Reshaping a nanobody against a C-glycoside deglycosidase subunit

The starting design is a 118-residue nanobody with no reliably predicted way of sitting on its target, a C-glycoside deglycosidase beta subunit domain-containing protein from Microbacterium.

Target sequence: MLEREIIQNRGVENVVEGGEVTGFRFLVRMPNYRGVFARLIDGIEVRVGDLTWPREVPLWTLGGTQYTLAELKAAHLDVHWDLDEPAVITIPHAGGLAPGIHDIDVEIAIHAPYFPPPFRPSLFPSARKVTVIA

Starting design: QVQLQESGGGLVQAGGSLRLSCAASGYDFRFLILGWYRQAPGKEREFVAAIDGQGSTGYADSVKGRFTISRDNAKNTVYLQMNSLKPEDTAVYYCAAFPLDILGPAYWGQGTQVTVSS

Modelled complex:
């Protein structure tokens, strides 16, 4: 069941590959009131404390498949970010996040070139305190 | 698949008022951004006003304070109240609909003529 916030409090965890922590991941819900084709995703800027990852760096998992931003922009029209299914955002970061409370800030960008001028930048900021458990 | 029908245009003296209406069908109205654009002879079509499904609005600088966009979701209708009309407002006014989940250009109505005489 999805929370109303864009950043979900559940599912924040470090990513382990080959015995090493290679990054961390968290869940975001679709911030609009309808889903969008994956090719309309312009990325997500992520900040955790003093660390910032520009919008093209995070990896997106939709429907069980992981994409770079470049792959989303080239995706077939059947790849979609649905309203009721969160995206998994994975950040490459050696060592991941330390246990404890972190401030996560995001800004999701969705491409809307045909919208009227007041609505063309479709930017969806969210900020939340989350807990990483060792 | 979105159909738009404008009404309410006509001839009015400067300083007067008109209310334009645009009825939308063929799509869930709650998920449309609605807008008004206008085109004077020999000029490109220009943005006038828009309103989203949550009621947030935006206006061109040339009409701020004189024009008000509103929507009635029960009637699937968007309105443009035009007050303090000037001869420079003379144009064909077009209703536009922007569905949130469709890639592509807006859907357009046929237009309604507004003529403001001195």
């Amino acid at each position: 069941m999805l929370e109303r916030e864009i950043i979900q409090n559940r599912g924040v965890e470090n990513v382990v590959e080959g015995g090493e922590v290679t990054g961390f991941r968290f869940l975001v819900r679709m911030p609009n009131y309808r889903g969008v084709f994956a090719r309309l995703i312009d990325g997500i800027e992520v900040r955790v404390g003093d660390l910032t990852w520009p919008r093209e760096v995070p990896l997106w998992t939709l429907g069980g498949t992981q994409y770079t931003l470049a792959e989303l922009k080239a995706a077939h029209l059947d790849v979609h970010w649905d309203l009721d299914e969160p995206a998994v955002i994975t950040i490459p970061h050696a060592g991941g996040l330390a246990p404890g409370i972190h401030d996560i800030d995001v800004e999701i960008a969705i491409h809307a070139p045909y919208f009227p001028p007041p609505f063309r930048p479709s930017l969806f900021p969210s900020a939340r305190k989350v807990t990483v458990i060792a | 698949q979105v159909q738009l029908q404008e009404s309410g245009g006509g001839l009015v003296q400067a300083g007067g008022s008109l209310r334009l209406s645009c009825a939308a069908s063929g799509y869930d109205f709650r998920f449309l951004i609605l807008g008004w654009y206008r085109q004077a002879p020999g000029k490109e079509r220009e943005f006038v006003a828009a309103i989203d499904g949550q009621g947030s609005t935006g206006y061109a600088d040339s009409v701020k304070g004189r024009f008000t966009i509103s929507r009635d979701n029960a009637k699937n209708t968007v309105y443009l109240q035009m007050n303090s009309l000037k001869p420079e407002d003379t144009a064909v006014y077009y209703c536009a609909a922007f569905p949130l989940d469709i890639l592509g250009p807006a859907y357009w109505g046929q237009g309604t003529q507004v003529t403001v005489s001195s």

Every structure and effect on binding here is a computational call, not a measurement. Numbering runs sequentially along each chain, not by an antibody scheme. Swapped residues belong to the binder, and the partners they touch belong to the target.

The first candidate swaps glycine 104 to serine in CDR3, the third binding loop, where the glycine has no dependable contacts. It is predicted to outperform the starting design. A pose emerges in which Ser104 hydrogen-bonds to target Arg34. Serine adds a hydroxyl and is less flexible than glycine, and either feature may settle the loop. The swap is kept.

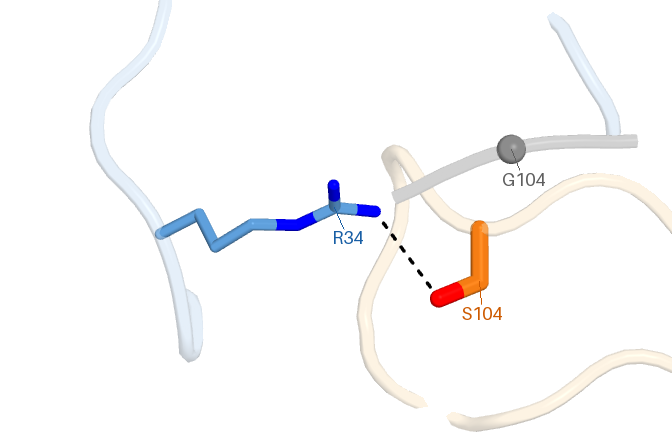
Glycine 104 to serine beside target Arg34, with the old binder overlaid on the new pose, the old side chain gray, the new orange and target residues blue. Throughout, dashed lines are the polar contacts of just the one model drawn; a bond that most other predictions lack is treated as absent in the text.

Next come threonine 57 to serine in CDR2 and alanine 106 to proline in CDR3. Thr57 has no lasting contact, and Ala106 grazes Tyr114. With both in place, the binder is predicted to outbind the best design so far. Pro106 rests against Tyr114 and Ser57 brushes Phe119, though binder Ser104 loses its hydrogen bond. Proline suits an aromatic face and stiffens a loop, but neither swap is tested alone. Both carry forward.

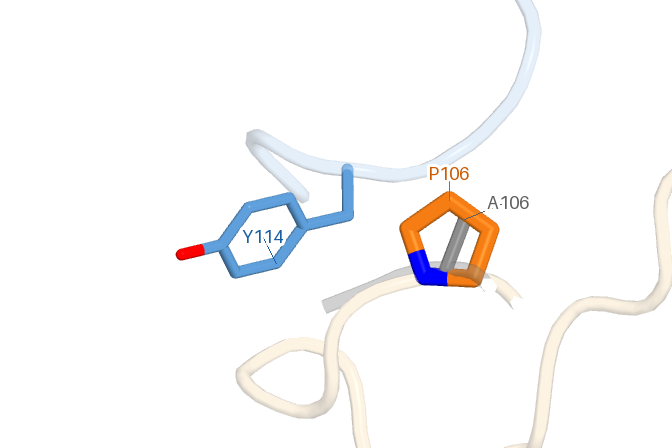
Alanine 106 to proline beside target Tyr114.

Isoleucine 33 to aspartate, in CDR1, is paired with leucine 100 to asparagine, in CDR3. Binder Ile33 lies against Phe115, Pro116 and Phe119, while Leu100 skims target Asn32, Tyr33 and Phe115. As modeled, the pair severely impairs binding. Asn100 hydrogen-bonds to Tyr33, but Asp33 retains only Phe119. A charge probably suits this nonpolar patch poorly, and both swaps are dropped.

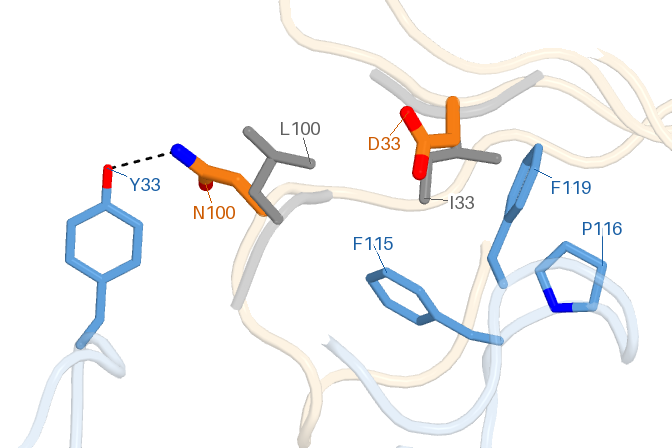
Isoleucine 33 to aspartate and leucine 100 to asparagine, with target Tyr33, Phe115, Pro116 and Phe119.

Within CDR3, isoleucine 102 to glutamate comes with serine 104 to asparagine. Ile102 contacts Asn32, Ile110, Ala112 and Phe115, its backbone hydrogen-bonding to Asn32, while Ser104 grazes Arg34 and Tyr114. This candidate is predicted to fall far short of the best design so far. Glu102 holds only Ala112 and Phe115, and binder Asp101 loses its bond to Asn32. Carboxylate is likely costly in these largely nonpolar surroundings, though Asn104 may contribute.

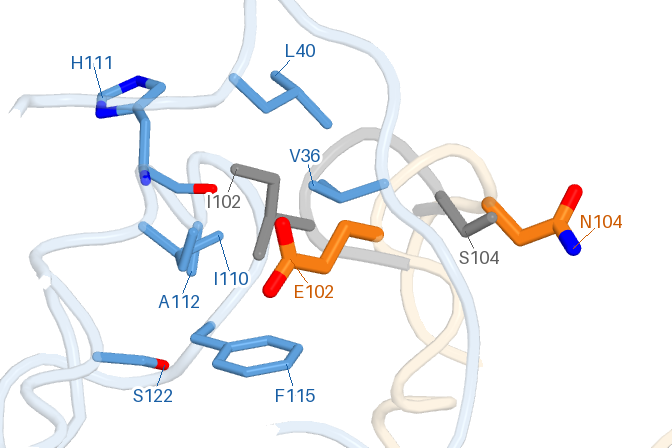
Isoleucine 102 to glutamate and serine 104 to asparagine near target Ile110, Ala112 and Phe115, with the old binder overlaid on the new pose.

Another candidate combines aspartate 28 to threonine, in CDR1, with leucine 100 to methionine. Asp28 has no steady partner, and Leu100 only skims Asn32, Tyr33 and Phe115. With these swaps, the binder is expected to outbind the best design so far. Met100 settles against target Tyr33, and binder Ser104 regains its bond to Arg34. Flexible methionine plausibly fits the ring better, although Thr28, still without steady contact, could help indirectly. Both are kept.

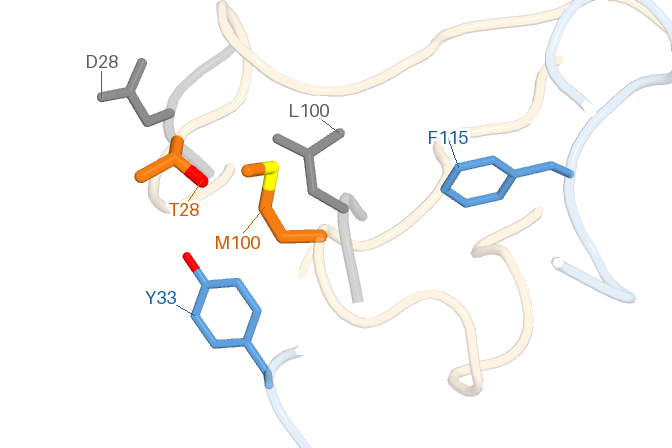
Leucine 100 to methionine and aspartate 28 to threonine, with target Tyr33 and Phe115.

Glycine 58 to arginine, in CDR2, accompanies aspartate 101 to glutamate, in CDR3. Gly58 brushes Pro118. Asp101 hydrogen-bonds to Asn32, leans on Tyr33 and forms a salt bridge with Arg34. The modeled effect is weaker binding. Yet Glu101 preserves those interactions and Arg58 lies against Pro118 and Phe119, so the contacts do not explain the loss. Neither swap stays.

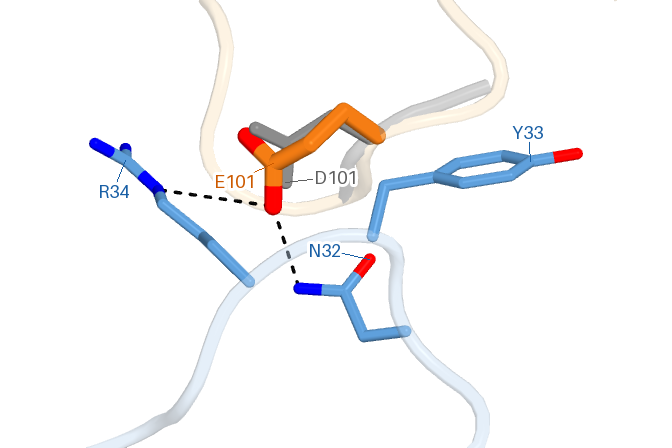
Aspartate 101 to glutamate among target Asn32, Tyr33 and Arg34.

Leucine 103 to tyrosine changes a CDR3 residue nestled against Arg34, Val36 and Pro113. This binder is predicted to underperform the best design so far by a wide margin. Tyr103 keeps Arg34, reaches Phe37 and Leu40, and hydrogen-bonds to the Phe37 backbone. Meanwhile, binder Asp101 and Ile102 lose their bonds to Asn32. The larger ring seems to gain its contacts by displacing its neighbors.

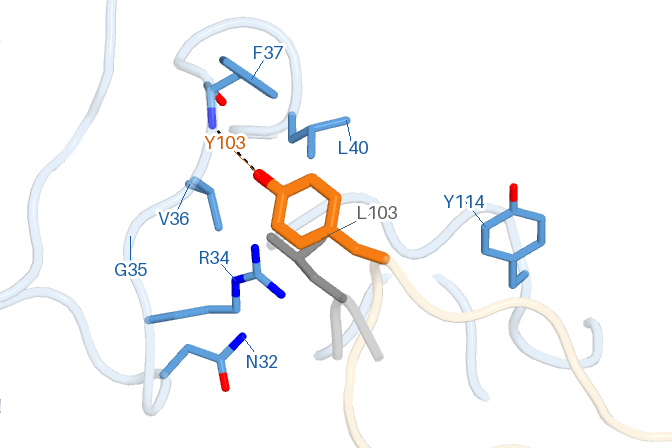
Leucine 103 to tyrosine near target Asn32, Arg34, Val36, Phe37 and Leu40.

Serine 104 to glycine restores the original residue where serine hydrogen-bonds to Arg34. With glycine back, predicted binding falls far below that of the best design so far, and no reliable pose remains. Since an earlier candidate improved while losing that bond, serine's restraint on the backbone may matter as well as its hydroxyl.

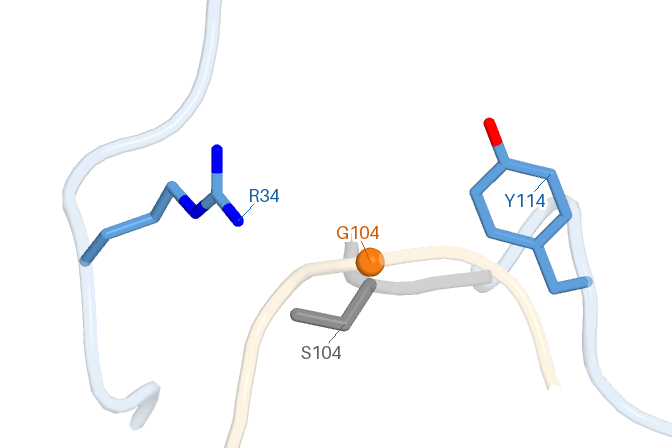
Serine 104 to glycine, overlaid on the earlier pose beside target Arg34 and Tyr114.

Isoleucine 51 to arginine, in CDR2, is joined by phenylalanine 98 to valine, in CDR3. Ile51 grazes Phe119, while Phe98 sits against Tyr114, Phe115 and Pro116. In the model, binding is sharply impaired. Arg51 remains peripheral, Val98 misses Tyr114, and binder Leu103 leaves Pro113. Valine may be too small here, though the arginine could share responsibility.

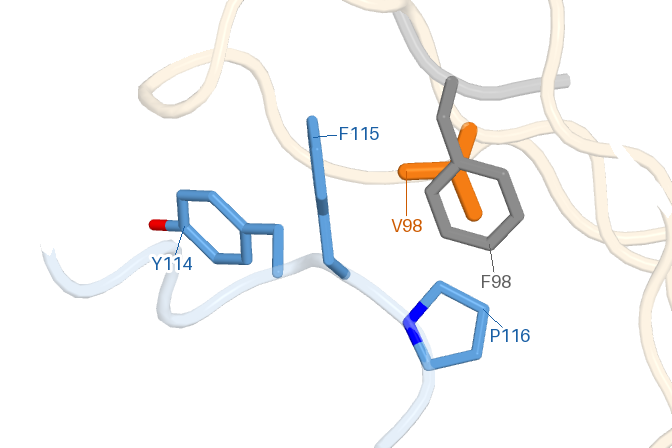
Phenylalanine 98 to valine beside target Tyr114, Phe115 and Pro116.

Phenylalanine 98 to isoleucine alters the same contact with Tyr114, Phe115 and Pro116, this time alone. The candidate is predicted to bind far less well than the best design so far. Ile98 keeps these partners, but binder Met100 leaves Tyr33, Ile102 loses its bond to Asn32, and Asp101 now bonds there through the backbone. Phenylalanine's shape probably helps position the rest of CDR3.

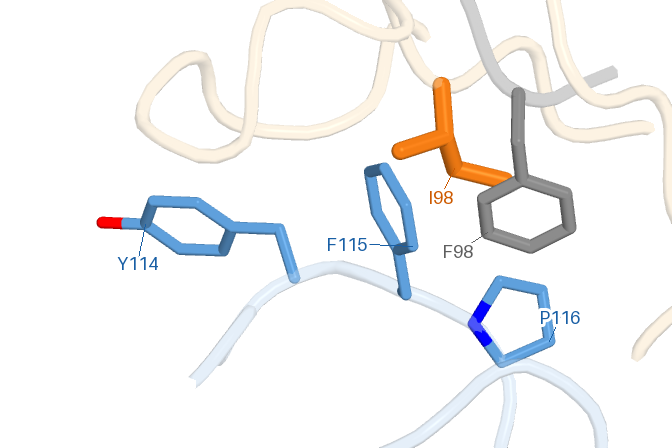
Phenylalanine 98 to isoleucine beside target Tyr114, Phe115 and Pro116.

In CDR2, serine 56 to phenylalanine and glycine 58 to tryptophan replace residues that lightly touch Phe119 and Pro118, respectively. With both rings in place, the binder is expected to trail the best design so far badly. Trp58 covers Pro118 and Phe119, Phe56 finds no stable partner, and binder Asp101 slips off Tyr33. Bulk at this edge may disturb how the binder sits.

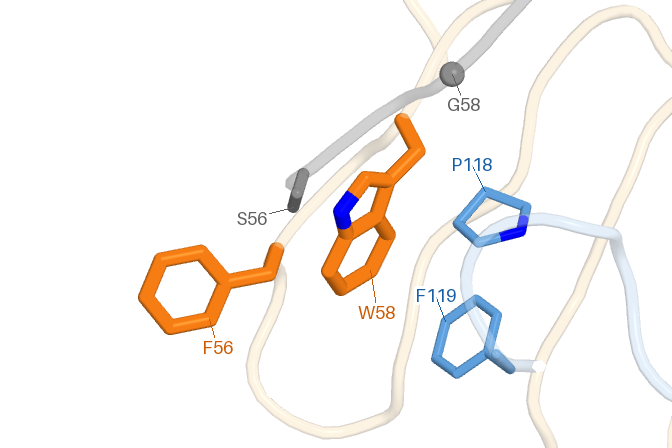
Glycine 58 to tryptophan and serine 56 to phenylalanine, with target Pro118 and Phe119.

Alanine 50 to tyrosine, in CDR2, comes with isoleucine 102 to phenylalanine. Ala50 meets Pro116 and Phe119, and Ile102 now fits among Asn32, Ile110, Ala112, Phe115, Ser122 and Phe124. Computed binding deteriorates greatly, leaving no trustworthy pose. Both positions are already closely packed, so either ring could cause crowding.

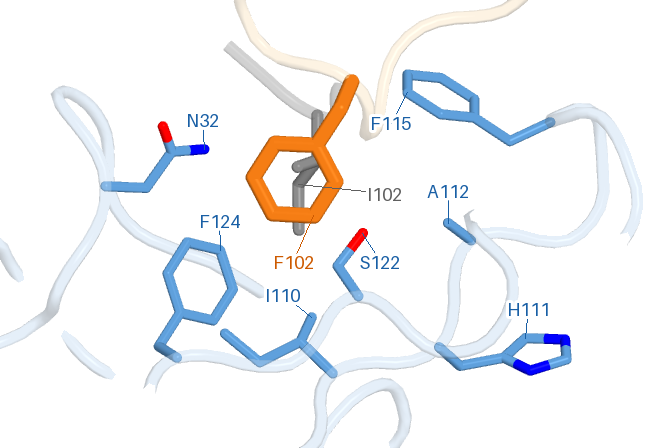
Isoleucine 102 to phenylalanine among target Asn32, Ile110, Ala112, Phe115, Ser122 and Phe124.

Serine 104 to tryptophan replaces the hydrogen-bond partner of Arg34 with an indole. This binder is predicted to perform far below the best design so far and cannot be placed reliably. Alongside the glycine and asparagine candidates, it suggests a preference for a small polar side chain.

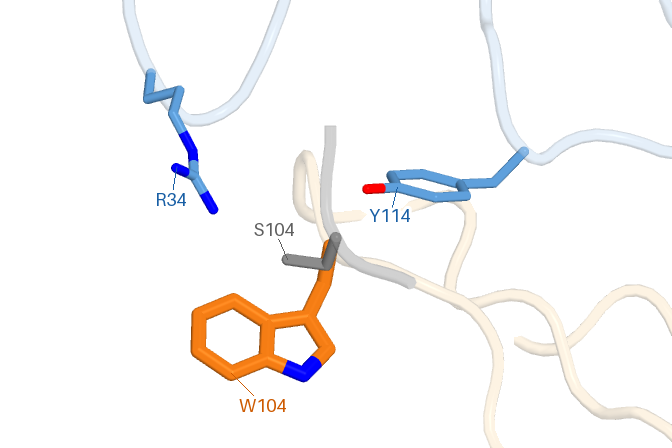
Serine 104 to tryptophan, overlaid on the earlier pose beside target Arg34 and Tyr114.

Isoleucine 51 to valine is paired with aspartate 101 to methionine. Ile51 skims Phe119, while Asp101 engages Asn32, Tyr33 and Arg34. With these swaps, predicted binding lags far behind the best design so far, and the pose becomes uncertain. Methionine cannot form the salt bridge, a likely cause that this pair does not isolate.

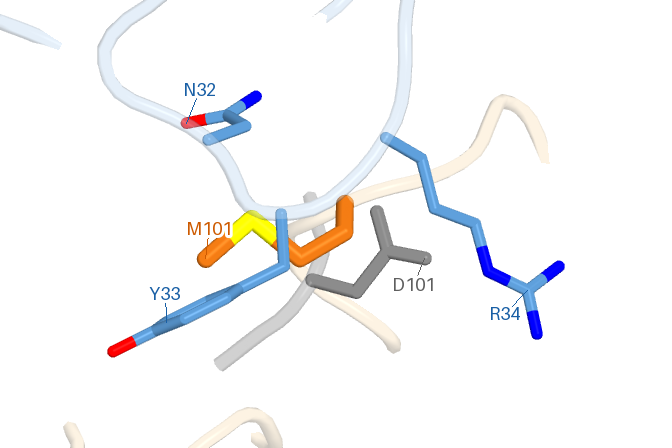
Aspartate 101 to methionine beside target Asn32, Tyr33 and Arg34.

Isoleucine 102 to tyrosine and leucine 103 to isoleucine change neighbors. Ile102 occupies the pocket around Ile110 and Phe124, and Leu103 meets Arg34, Val36 and Pro113. Modeled binding is much weaker. Tyr102 keeps the pocket contacts, but Ile103 merely grazes Tyr114, and binder Asp101 and Ser104 lose their hydrogen bonds. The loop apparently rearranges at a cost that new contacts from binder Met100 do not repay.

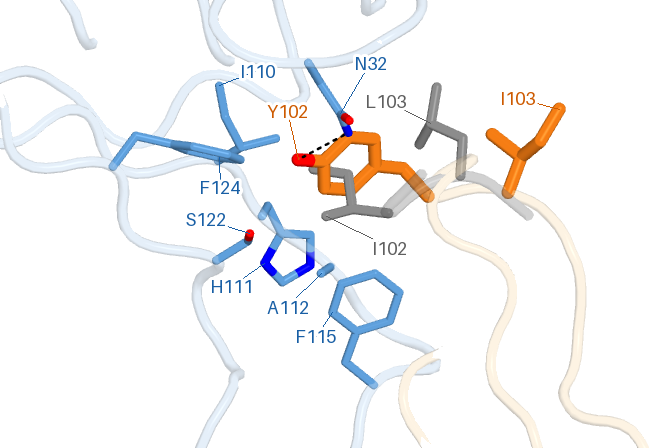
Isoleucine 102 to tyrosine and leucine 103 to isoleucine near target Asn32, Ile110, Phe115 and Phe124.

Phenylalanine 98 to proline and isoleucine 102 to leucine alter, respectively, the contact with Tyr114 through Pro116 and that same pocket. The candidate is predicted to fall well short of the best design so far, a large loss with no dependable pose. Proline may distort the loop, or leucine's different branching may fit poorly.

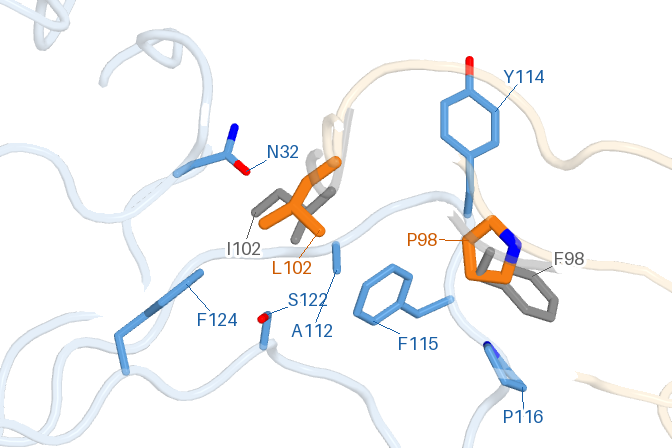
Isoleucine 102 to leucine and phenylalanine 98 to proline, overlaid on the earlier pose near target Asn32, Tyr114, Phe115 and Phe124.

Isoleucine 102 to aspartate changes only the residue lying against Ile110, Phe115, Phe124 and their neighbors. With aspartate there, the binder is expected to underperform the best design so far severely, and its placement is unresolved. As with glutamate, burying a charge is the probable penalty.

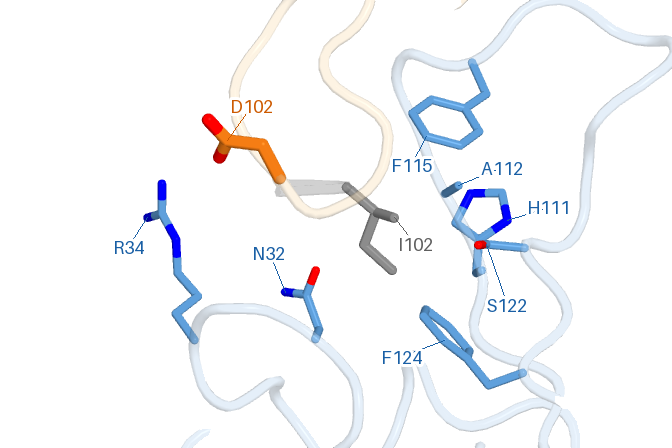
Isoleucine 102 to aspartate, overlaid on the earlier pose near target Asn32, Ala112, Phe115 and Phe124.

Isoleucine 33 to phenylalanine accompanies phenylalanine 98 to tryptophan. Both old residues touch Phe115 and Pro116, with Ile33 also reaching Phe119 and Phe98 reaching Tyr114. The pair impairs modeled binding. Phe33 keeps its partners and Trp98 hydrogen-bonds to the Tyr114 backbone, but binder Asp101, Ile102 and Leu103 each lose some packing. The added bulk may nudge CDR3 outward, and neither swap is kept.

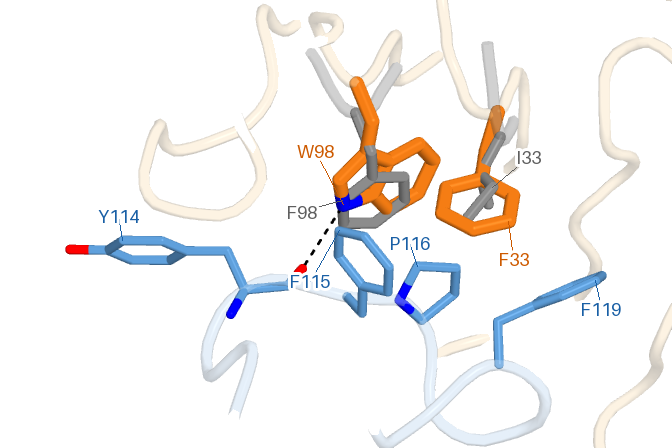
Isoleucine 33 to phenylalanine and phenylalanine 98 to tryptophan, with target Tyr114, Phe115, Pro116 and Phe119.

The best design overall carries aspartate 28 to threonine, threonine 57 to serine, leucine 100 to methionine, glycine 104 to serine and alanine 106 to proline. It is predicted to bind far better than the start, with moderate confidence in its interface.

Final design: QVQLQESGGGLVQAGGSLRLSCAASGYTFRFLILGWYRQAPGKEREFVAAIDGQGSSGYADSVKGRFTISRDNAKNTVYLQMNSLKPEDTAVYYCAAFPMDILSPPYWGQGTQVTVSS

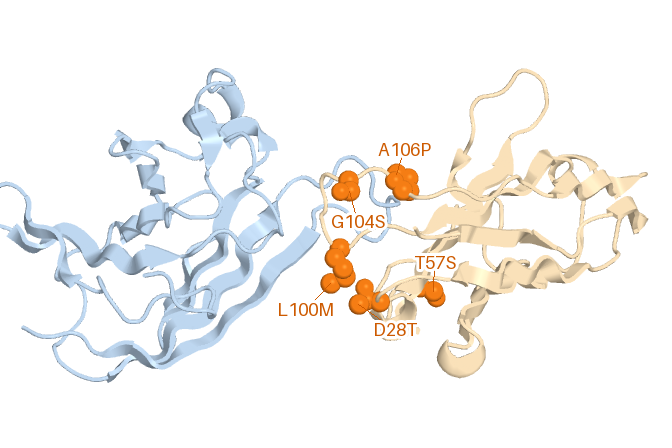
The final complex, with the target pale blue, the binder pale orange and side chains that differ from the start as orange spheres.

The predictions favor a binder that grips two stretches of this target, chiefly through CDR3. The ring-rich stretch from target Pro113 to Phe119 wants mostly nonpolar partners: binder Ile33, framework Phe47, a small Ala50, Phe98, Pro105 and Pro106, with Asp52 also against Phe119. The stretch from target Asn32 to Val36 wants mixed chemistry: methionine at binder position 100 against Tyr33, aspartate at 101 for Asn32 and Arg34, leucine at 103 against Val36, and a small hydroxyl at 104 beside Arg34. Between the stretches, binder Ile102 fills a largely nonpolar pocket.

The predictions disfavor charge at 102, tyrosine at 103, glycine or tryptophan at 104, and isoleucine for the ring at 98. Paired swaps warn, less conclusively, against charge at 33, replacing Asp101, and large side chains at 102 or in CDR2. An added contact is no sure gain, especially when it loosens the hold of CDR3 on target Asn32, Tyr33 and Arg34.